The target is a CheW-like domain-containing protein from the bacterium Undibacterium, and the sequence shown may be just one domain of it.

Target sequence: MSSANAWLLDVGDGRQVAIGQRELIQIMDAQDSFEVPLAPAHMREIIFWQKHAVPVMQLPVRLGGRACTGNILALVAFHDAVSNTAGLGAIHLAAPPVRVLVDDNQASSLDEAGWEGMAISCFEQQGQSIPVLDLSRLFSAAH

Its site spans strands and loops, mixing nonpolar side chains with polar groups and exposed backbone. The binder is a 63-residue minibinder with a long N-terminal loop and two helices.

Starting binder: MEREFRFNDFDLEIPVDEEDEINKEKLRRFFLRIFGPYLKENPEEAFERFVESLERRGIKIRD

Structure prediction before any mutation:
Amino acid sequence: MSSANAWLLDVGDGRQVAIGQRELIQIMDAQDSFEVPLAPAHMREIIFWQKHAVPVMQLPVRLGGRACTGNILALVAFHDAVSNTAGLGAIHLAAPPVRVLVDDNQASSLDEAGWEGMAISCFEQQGQSIPVLDLSRLFSAAH
Amino acid sequence: MEREFRFNDFDLEIPVDEEDEINKEKLRRFFLRIFGPYLKENPEEAFERFVESLERRGIKIRD
Repeated sequence: MSSANAWLLDVGDGRQVAIGQRELIQIMDAQDSFEVPLAPAHMREIIFWQKHAVPVMQLPVRLGGRACTGNILALVAFHDAVSNTAGLGAIHLAAPPVRVLVDDNQASSLDEAGWEGMAISCFEQQGQSIPVLDLSRLFSAAH
Repeated sequence: MEREFRFNDFDLEIPVDEEDEINKEKLRRFFLRIFGPYLKENPEEAFERFVESLERRGIKIRD
């Protein structure tokens, strides 16, 4: 029997998602972000972290839903398969991340409706299906 | 059959930027890569307007 630690993220608009334990770097204040004129609705902001420019995403908006109103950003890191280097992103949260322990027997069928291939797996918790995000695909403009 | 839960679990090395200010050319490359595909107008002009907006808010950007 196998289990993994994960971060459960409340991204607003009634949606929860998960990322791996090592993918969350820190929490940042959304008030520190800067709007980008003419940027897409789901990614209208950047934030600077240690001199790196980081795109900020409203996940529910990408799925046709409503923007998150919280002041919390999750700074996330991922392996960018295109450049074979580390990538950075930020995601609006409605509440602080929650650590969860997910057992392999919670795994469920990946429901791609609404996620468009931006999830790598899915698990069930408390009657809800939680997608595990593919962060490198999520922050890729070509998708 | 049992399904396995999968996370991306790998070591990441995030480059340390030793400069005290935001580098304009690095910012340009980032902007064009991330936002360029979405822009209908000249991306270079959009970038320069973005830089001006950052400077108005007190961000120091090094050429």

All structures and binding outcomes here are computed, and none is measured. Each trial makes one or more swaps in the incumbent, the best binder so far, and is judged against it.

## Trial 1: position 33

The binder's Arg33, in the first helix, only grazes the target's Ala141. Does Arg33Gln strengthen or weaken the predicted complex?

It does neither, and the incumbent stays. Glutamine brushes the target's Asp80 and Ala141. So marginal a contact probably has little need of arginine's charge.

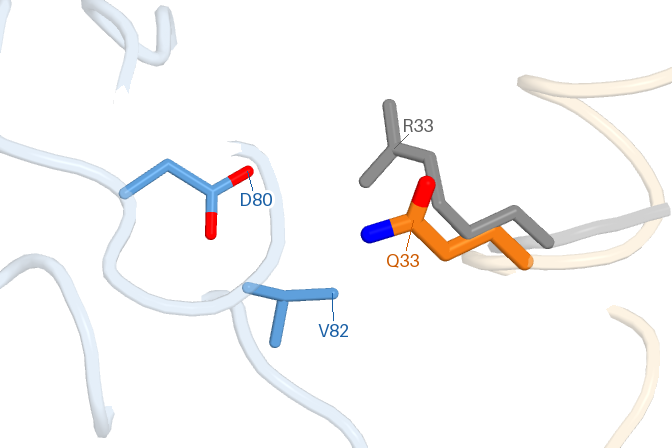
Arg33Gln near the target's Asp80 and Val82, with the old side chain gray, the new one orange and target residues blue. Throughout, dashed lines are the polar contacts of just the one model drawn; the discussion ignores those that don't recur across predictions.

## Trial 2: position 30

Phe30, in the binder's first helix, rests against the target's Ile46, Ala53, Val54 and Pro55. Is Phe30Ile a good idea or a bad one for binding?

A bad one, as predicted binding drops. Isoleucine just reaches Ala53, and the binder moves, its Phe7 finding new partners. A shorter, branched side chain probably cannot cover this nonpolar patch as a broad ring does.

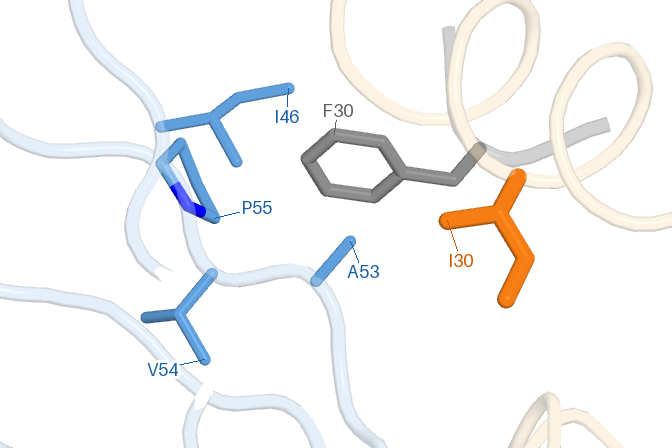
Phe30Ile beside the target's Ile46, Ala53, Val54 and Pro55.

## Trial 3: positions 33 and 35

In the same helix, Arg33 skims the target's Ala141, while Phe35 nestles among its Val36, Ala39, Met43 and Ile46. Do Arg33His and Phe35Met make this a weaker binder?

Yes, it is predicted to be weaker. His33 still skims Ala141, and Met35 keeps only Val36 and Met43. The thinner packing at 35 is the likelier cause, though the swaps are not tested apart.

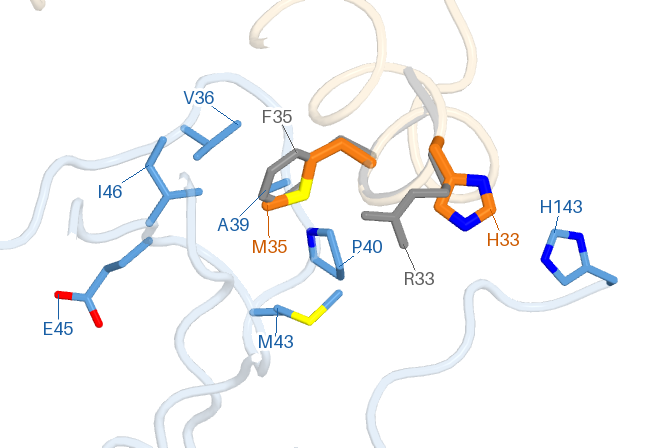
Phe35Met and Arg33His, with target residues including Val36, Ala39, Met43 and Ile46.

## Trial 4: positions 22 and 41

Two binder loop residues, Ile22 and Glu41, lie against the target's Phe48 and Leu38 respectively. Were the binder to carry Ile22Val and Glu41Met, how would it fare?

Better than the incumbent, by prediction, so both swaps carry forward. Each keeps its partner, and the binder's Arg57 gains a hydrogen bond to the backbone of the target's Ser33. Methionine may suit a leucine neighbor better than a charged glutamate does, but neither swap can take sole credit.

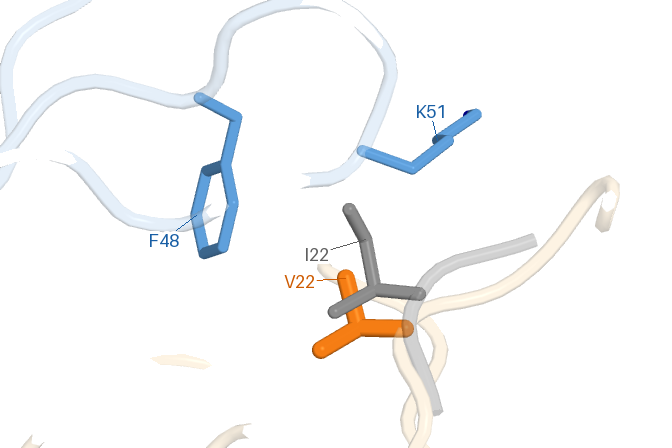
Ile22Val beside the target's Phe48 and Lys51.

## Trial 5: position 50

Phe50, in the binder's second helix, sits against the target's Val36, Pro37 and Ile46. Does Phe50Tyr sacrifice binding strength?

Yes, the predicted loss is large, and the binder can no longer be placed reliably on the target. Tyrosine adds only a hydroxyl, which suggests that this nonpolar spot lacks either room or a hydrogen-bond partner for it.

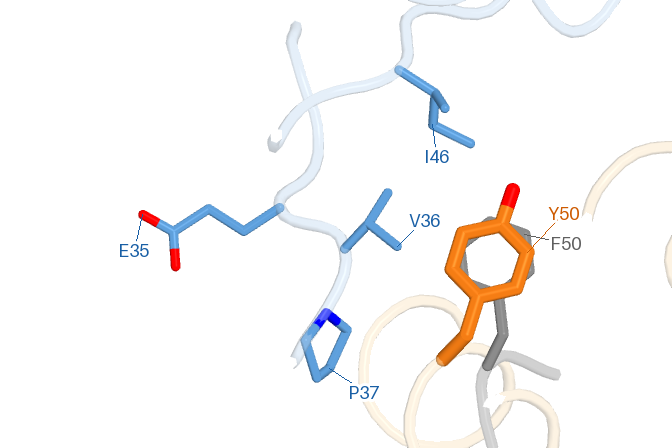
Phe50Tyr with the target's Glu35, Val36, Pro37 and Ile46.

## Trial 6: positions 3 and 19

In the binder's long loop, Arg3 lightly touches the target's Ala107, and Glu19 its Lys51. Might a variant with Arg3Ile and Glu19Ile be expected to bind more poorly?

Yes, poorer binding is expected. Ile3 meets the target's Asp104, Gln106, Ala107 and Phe123, while Ile19 stays marginal. The binder also repositions, bringing its Glu2 near the like-charged Asp104 and losing a salt bridge between its Arg33 and the target's Asp80. Those electrostatic costs may outweigh the added packing.

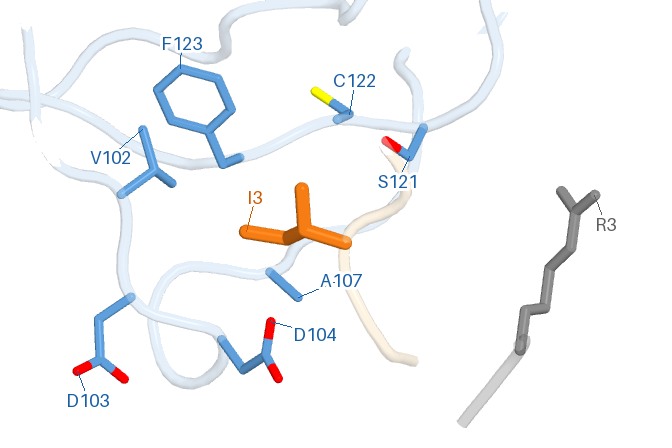
Arg3Ile near the target's Asp104, Ala107 and Phe123, with the old binder laid onto the new pose.

## Trial 7: position 7

Phe7, in the long loop, contacts the target's Ala4, Ala6, Ile19, Gly20 and Val132. Does Phe7His strengthen or weaken the modelled complex?

It strengthens it, and the variant becomes the incumbent. Histidine has no lasting target contact, and the binder settles differently. The contacts do not explain the gain, though a more polar residue may free the loop to lie elsewhere.

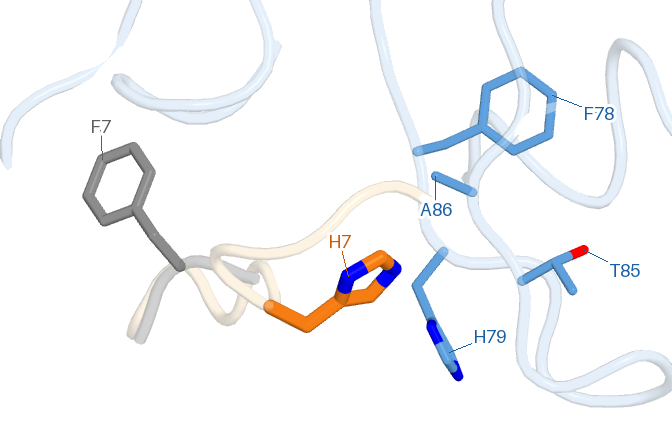
Phe7His with the target's Phe78, His79, Thr85 and Ala86, the old binder laid onto the new pose.

## Trial 8: position 35

The binder's helical Phe35 touches the target's Val36, Ala39, Met43 and Ile46. Phe35Ile: good idea or bad idea for binding?

Bad idea. Predicted binding falls steeply, and no trustworthy placement emerges. As with methionine earlier, being nonpolar seems insufficient here, and the pocket probably needs the ring's size and flat shape.

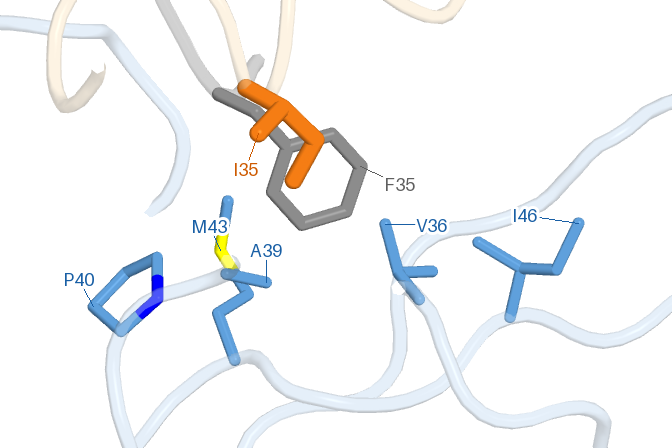
Phe35Ile amid the target's Val36, Ala39, Pro40, Met43 and Ile46.

## Trial 9: position 38

Tyr38, in the first helix, leans on the target's Pro40 and His42 and hydrogen-bonds to the latter. Does Tyr38Asn make this a weaker binder?

Yes, the prediction is weaker. In an altered pose, asparagine keeps Pro40 and hydrogen-bonds to the target's His143 and Ala141 backbone, but leaves His42. Those new bonds apparently cannot replace the ring's coverage of this target loop.

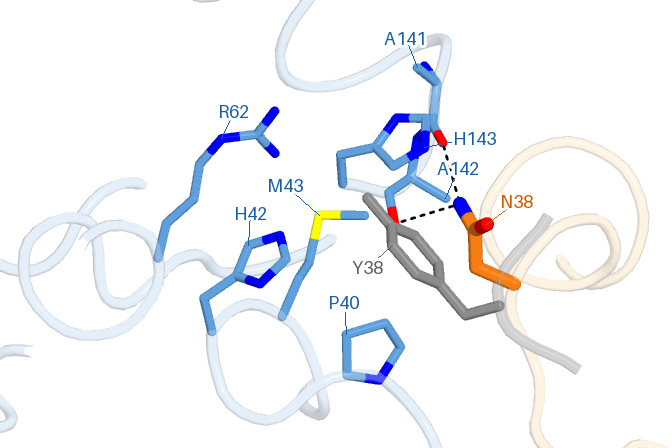
Tyr38Asn with target residues including Pro40, His42, Ala141 and His143.

## Trial 10: positions 12 and 15

In the long loop, Leu12 contacts the target's His52, Ala86, Gly87 and Leu88, while Pro15 just brushes its Lys51, His52 and Ala53. How would a binder with Leu12Ser and Pro15Leu fare against the incumbent?

It is predicted to do better, and both swaps are kept. Ser12 holds no steady contact, but the binder rearranges and its Phe10 takes up His52 and Gly87. Leu15 meets the target's Phe48 and Ala53 and forms a backbone-to-backbone hydrogen bond with Lys51. Removing proline frees a backbone NH, which may help the loop pair with the target, although neither swap is isolated.

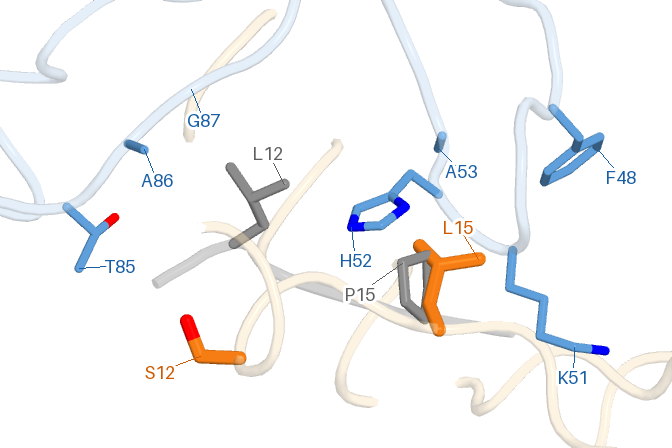
Pro15Leu and Leu12Ser, with target residues including Phe48, Lys51, His52 and Ala53.

## Trial 11: positions 22, 38, 39 and 57

The binder's Val22 touches the target's Phe48, and Tyr38 covers its Pro40, His42 and Ala141. The binder's Leu39 grazes the target's Leu38, while Arg57, in the second helix, contacts its Phe34 and bonds to its Ser33 backbone. Do Val22Phe, Tyr38Gly, Leu39Val and Arg57His together sacrifice binding strength?

Yes, a great deal in the model, and the binder docks differently. Phe22 adds the target's Lys51 and Val39 meets its Leu38 and Ala39, but Gly38 hardly touches anything and His57 loses the hydrogen bond. Losing the ring at 38 is a plausible contributor, given trial 9, though blame cannot be assigned among four swaps.

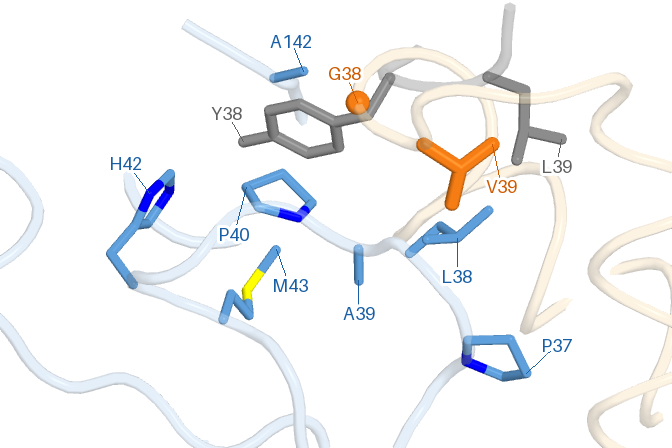
Tyr38Gly and Leu39Val, with target residues including Leu38, Ala39, Pro40 and His42.

## Trial 12: positions 17 and 33

Asp17, in the long loop, makes a backbone hydrogen bond with the target's Lys51, and the binder's Arg33 skims the target's Ser140. Might a variant with Asp17Ile and Arg33Gln be expected to bind more poorly?

Yes, far poorer binding is expected. Ile17 only brushes the target's Gln50, Lys51 and His52, and Gln33 its Ala141. The binder slips, its Phe10 losing the target's His52 and its Leu15 losing Phe48. Arg33Gln was harmless in an earlier background, so the loosened loop is the likelier explanation.

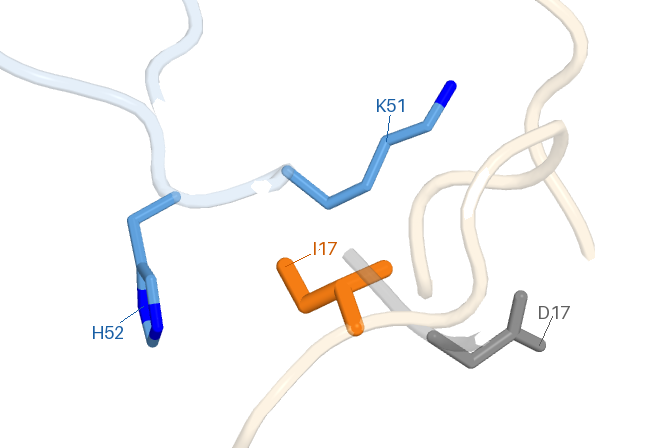
Asp17Ile beside the target's Lys51 and His52, with the old binder laid onto the new pose.

## Trial 13: positions 14, 17, 20 and 33

In the long loop, Ile14 lies against the target's Lys51 and His52, Asp17 hydrogen-bonds with Lys51, and Asp20 grazes it. The binder's Arg33 skims the target's Ser140. Do Ile14Tyr, Asp17Ile, Asp20Gly and Arg33Tyr strengthen or weaken the complex?

They are predicted to strengthen it, and all four enter the incumbent. Tyr14 contacts the target's His52, Gly87 and Leu88, pairs backbones with Ala53 and hydrogen-bonds to the Leu88 backbone. Ile17 now lies against Lys51 and pairs with its backbone, while Gly20 has no steady partner and Tyr33 just reaches the target's Asp80.

Tyr14 may anchor the loop, though no swap is isolated. Asp17Ile appears in both this gain and the previous loss, so its company seems to matter.

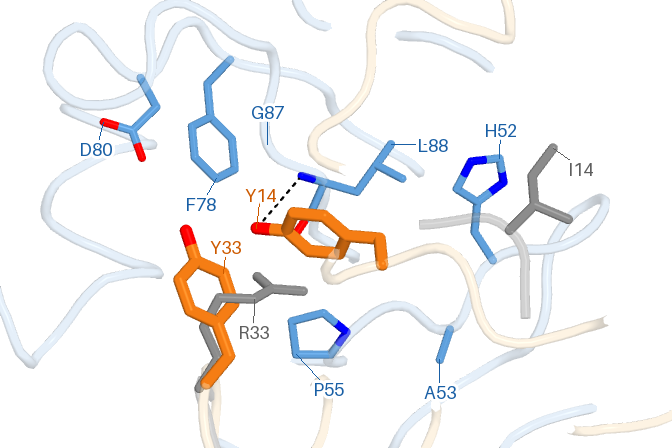
Ile14Tyr and Arg33Tyr, with target residues including His52, Ala53, Asp80 and Leu88, the old binder laid onto the new pose.

## Trial 14: positions 11, 46, 54 and 57

The binder's loop residue Asp11 pairs backbones with the target's Ala86, near the like-charged Asp80. In the second helix, Ala46 grazes the target's Leu38, Leu54 contacts its Phe34 and Phe48, and Arg57 touches Phe34 and bonds to the Ser33 backbone. Are Asp11Asn, Ala46Gly, Leu54Arg and Arg57Met a good idea or a bad one?

A bad one, with a large drop in predicted binding. Asn11 sheds the repulsion and adds a hydrogen bond to the target's Thr85, but Arg54 loses Phe48 and Met57 loses the Ser33 bond. Gly46 still grazes Leu38, yet glycine tends to destabilize helices. Together, the changes to the helix probably outweigh any benefit at 11.

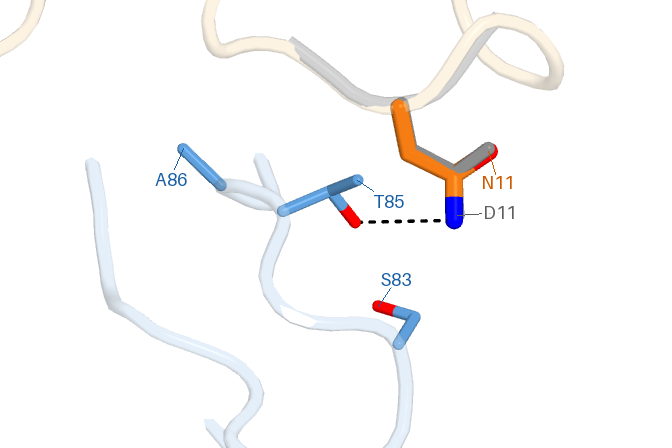
Asp11Asn near the target's Ser83, Thr85 and Ala86.

## Trial 15: positions 14 and 22

The binder's Tyr14 contacts the target's His52, Gly87 and Leu88 and bonds to the backbones of Ala53 and Leu88, while Val22 touches the target's Phe48. Do Tyr14Asn and Val22Ile make this a weaker binder?

Yes, weaker in the model. Ile22 keeps Phe48, and Asn14 bonds to both backbones but loses Gly87. The binder's Phe10 also lets go of the target's Trp49 and Leu88. Tyrosine's bulk may therefore matter beyond its hydrogen bonds, although the swap at 22 could contribute.

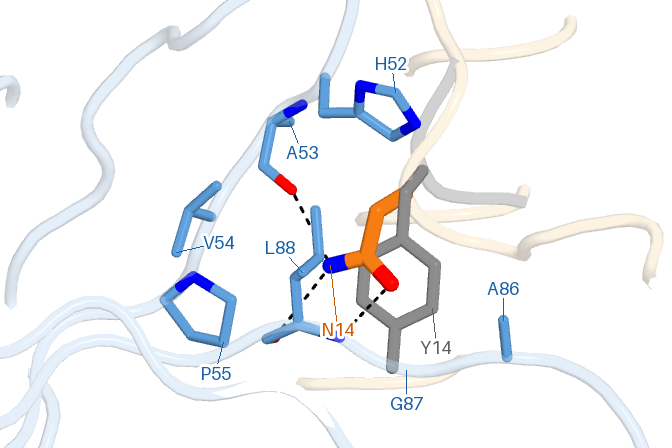
Tyr14Asn with target residues including His52, Ala53, Gly87 and Leu88.

## Trial 16: positions 1 and 8

Met1 and Asn8, in the long loop, have no lasting contact with the target. Were the binder to carry Met1Leu and Asn8Asp, how would it fare?

About on par by prediction, so the incumbent stands. Leu1 brushes the target's Asn5 and Gln21, and Asp8 remains free. Both positions probably lie too far out to matter much.

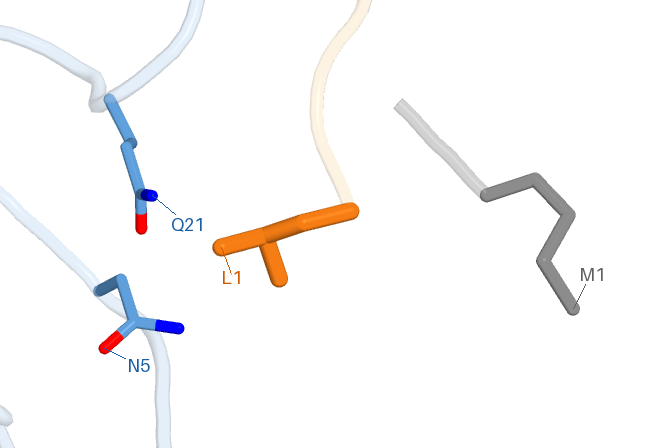
Met1Leu near the target's Asn5 and Gln21, with the old binder laid onto the new pose.

## Trial 17: positions 8 and 13

Neither Asn8 nor Glu13, both in the long loop, holds on to the target. Do Asn8Asp and Glu13Pro sacrifice binding strength?

No, predicted strength is preserved, though the swaps are not adopted. Asp8 stays free and Pro13 meets the target's Ser83. The binder's Val16 gains the target's His52 while its Phe10 loses Trp49 and Ala86, so gains and losses may cancel.

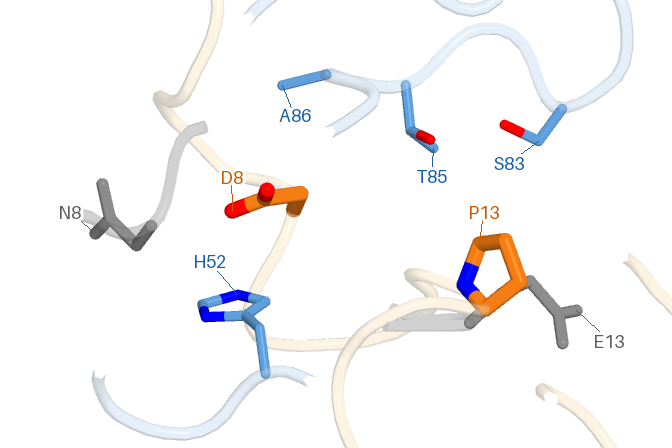
Glu13Pro and Asn8Asp, with the target's His52, Ser83, Thr85 and Ala86.

## Trial 18: position 39

Leu39, in the loop between the binder's helices, now has no steady target partner. Might the Leu39Ile variant be expected to bind more poorly?

No, binding should be similar in the model, and the incumbent stays. Isoleucine reaches the target's Leu38, but the binder's Arg49 loses that same contact, perhaps an even trade.

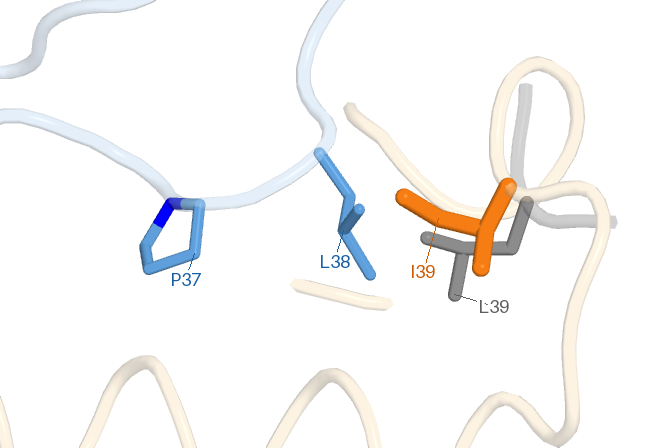
Leu39Ile beside the target's Pro37 and Leu38.

## The best design and what the target wants

The best design comes from trial 13 and carries Phe7His, Leu12Ser, Ile14Tyr, Pro15Leu, Asp17Ile, Asp20Gly, Ile22Val, Arg33Tyr and Glu41Met. It is predicted to bind far better than the starting binder, with a confidently modelled interface.

Final binder: MEREFRHNDFDSEYLVIEEGEVNKEKLRRFFLYIFGPYLKMNPEEAFERFVESLERRGIKIRD

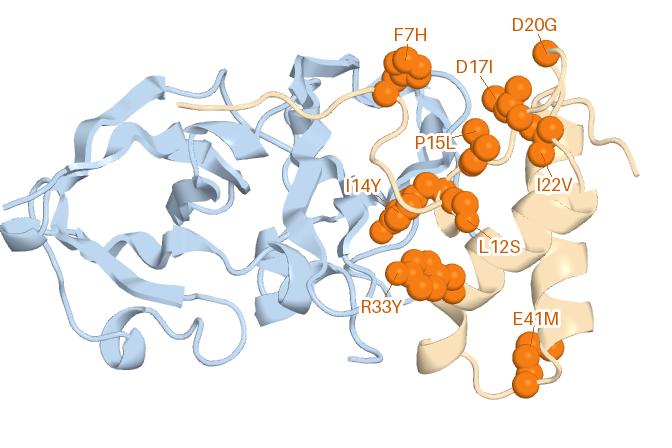
The whole final complex, with the target pale blue, the binder pale orange and side chains that differ from the start as orange spheres.

The predictions favor aromatic rings on the binder's helices. Phe30 covers the target's Ile46 and Ala53 to Pro55, Phe35 and Phe50 share its Val36 and Ile46, and Tyr38 lies over its Pro40 and His42. Less directly, they favor keeping Leu54 against the target's Phe34 and Phe48, Arg57 within reach of its Ser33 backbone, and methionine at 41 beside its Leu38.

In the long loop, they favor backbone pairing with the target's Lys51, Ala53 and Ala86, supported by the binder's Phe10 and Tyr14 around the target's His52 and Leu88, and by nonpolar residues at 15 to 17. Most of this evidence comes from grouped swaps. Binder positions 1, 8, 13 and 39 appear tolerant.

The predictions argue against replacing the rings at 30, 35 and 38 with smaller side chains, adding a hydroxyl at 50, or counting on new hydrogen bonds to make up for lost packing.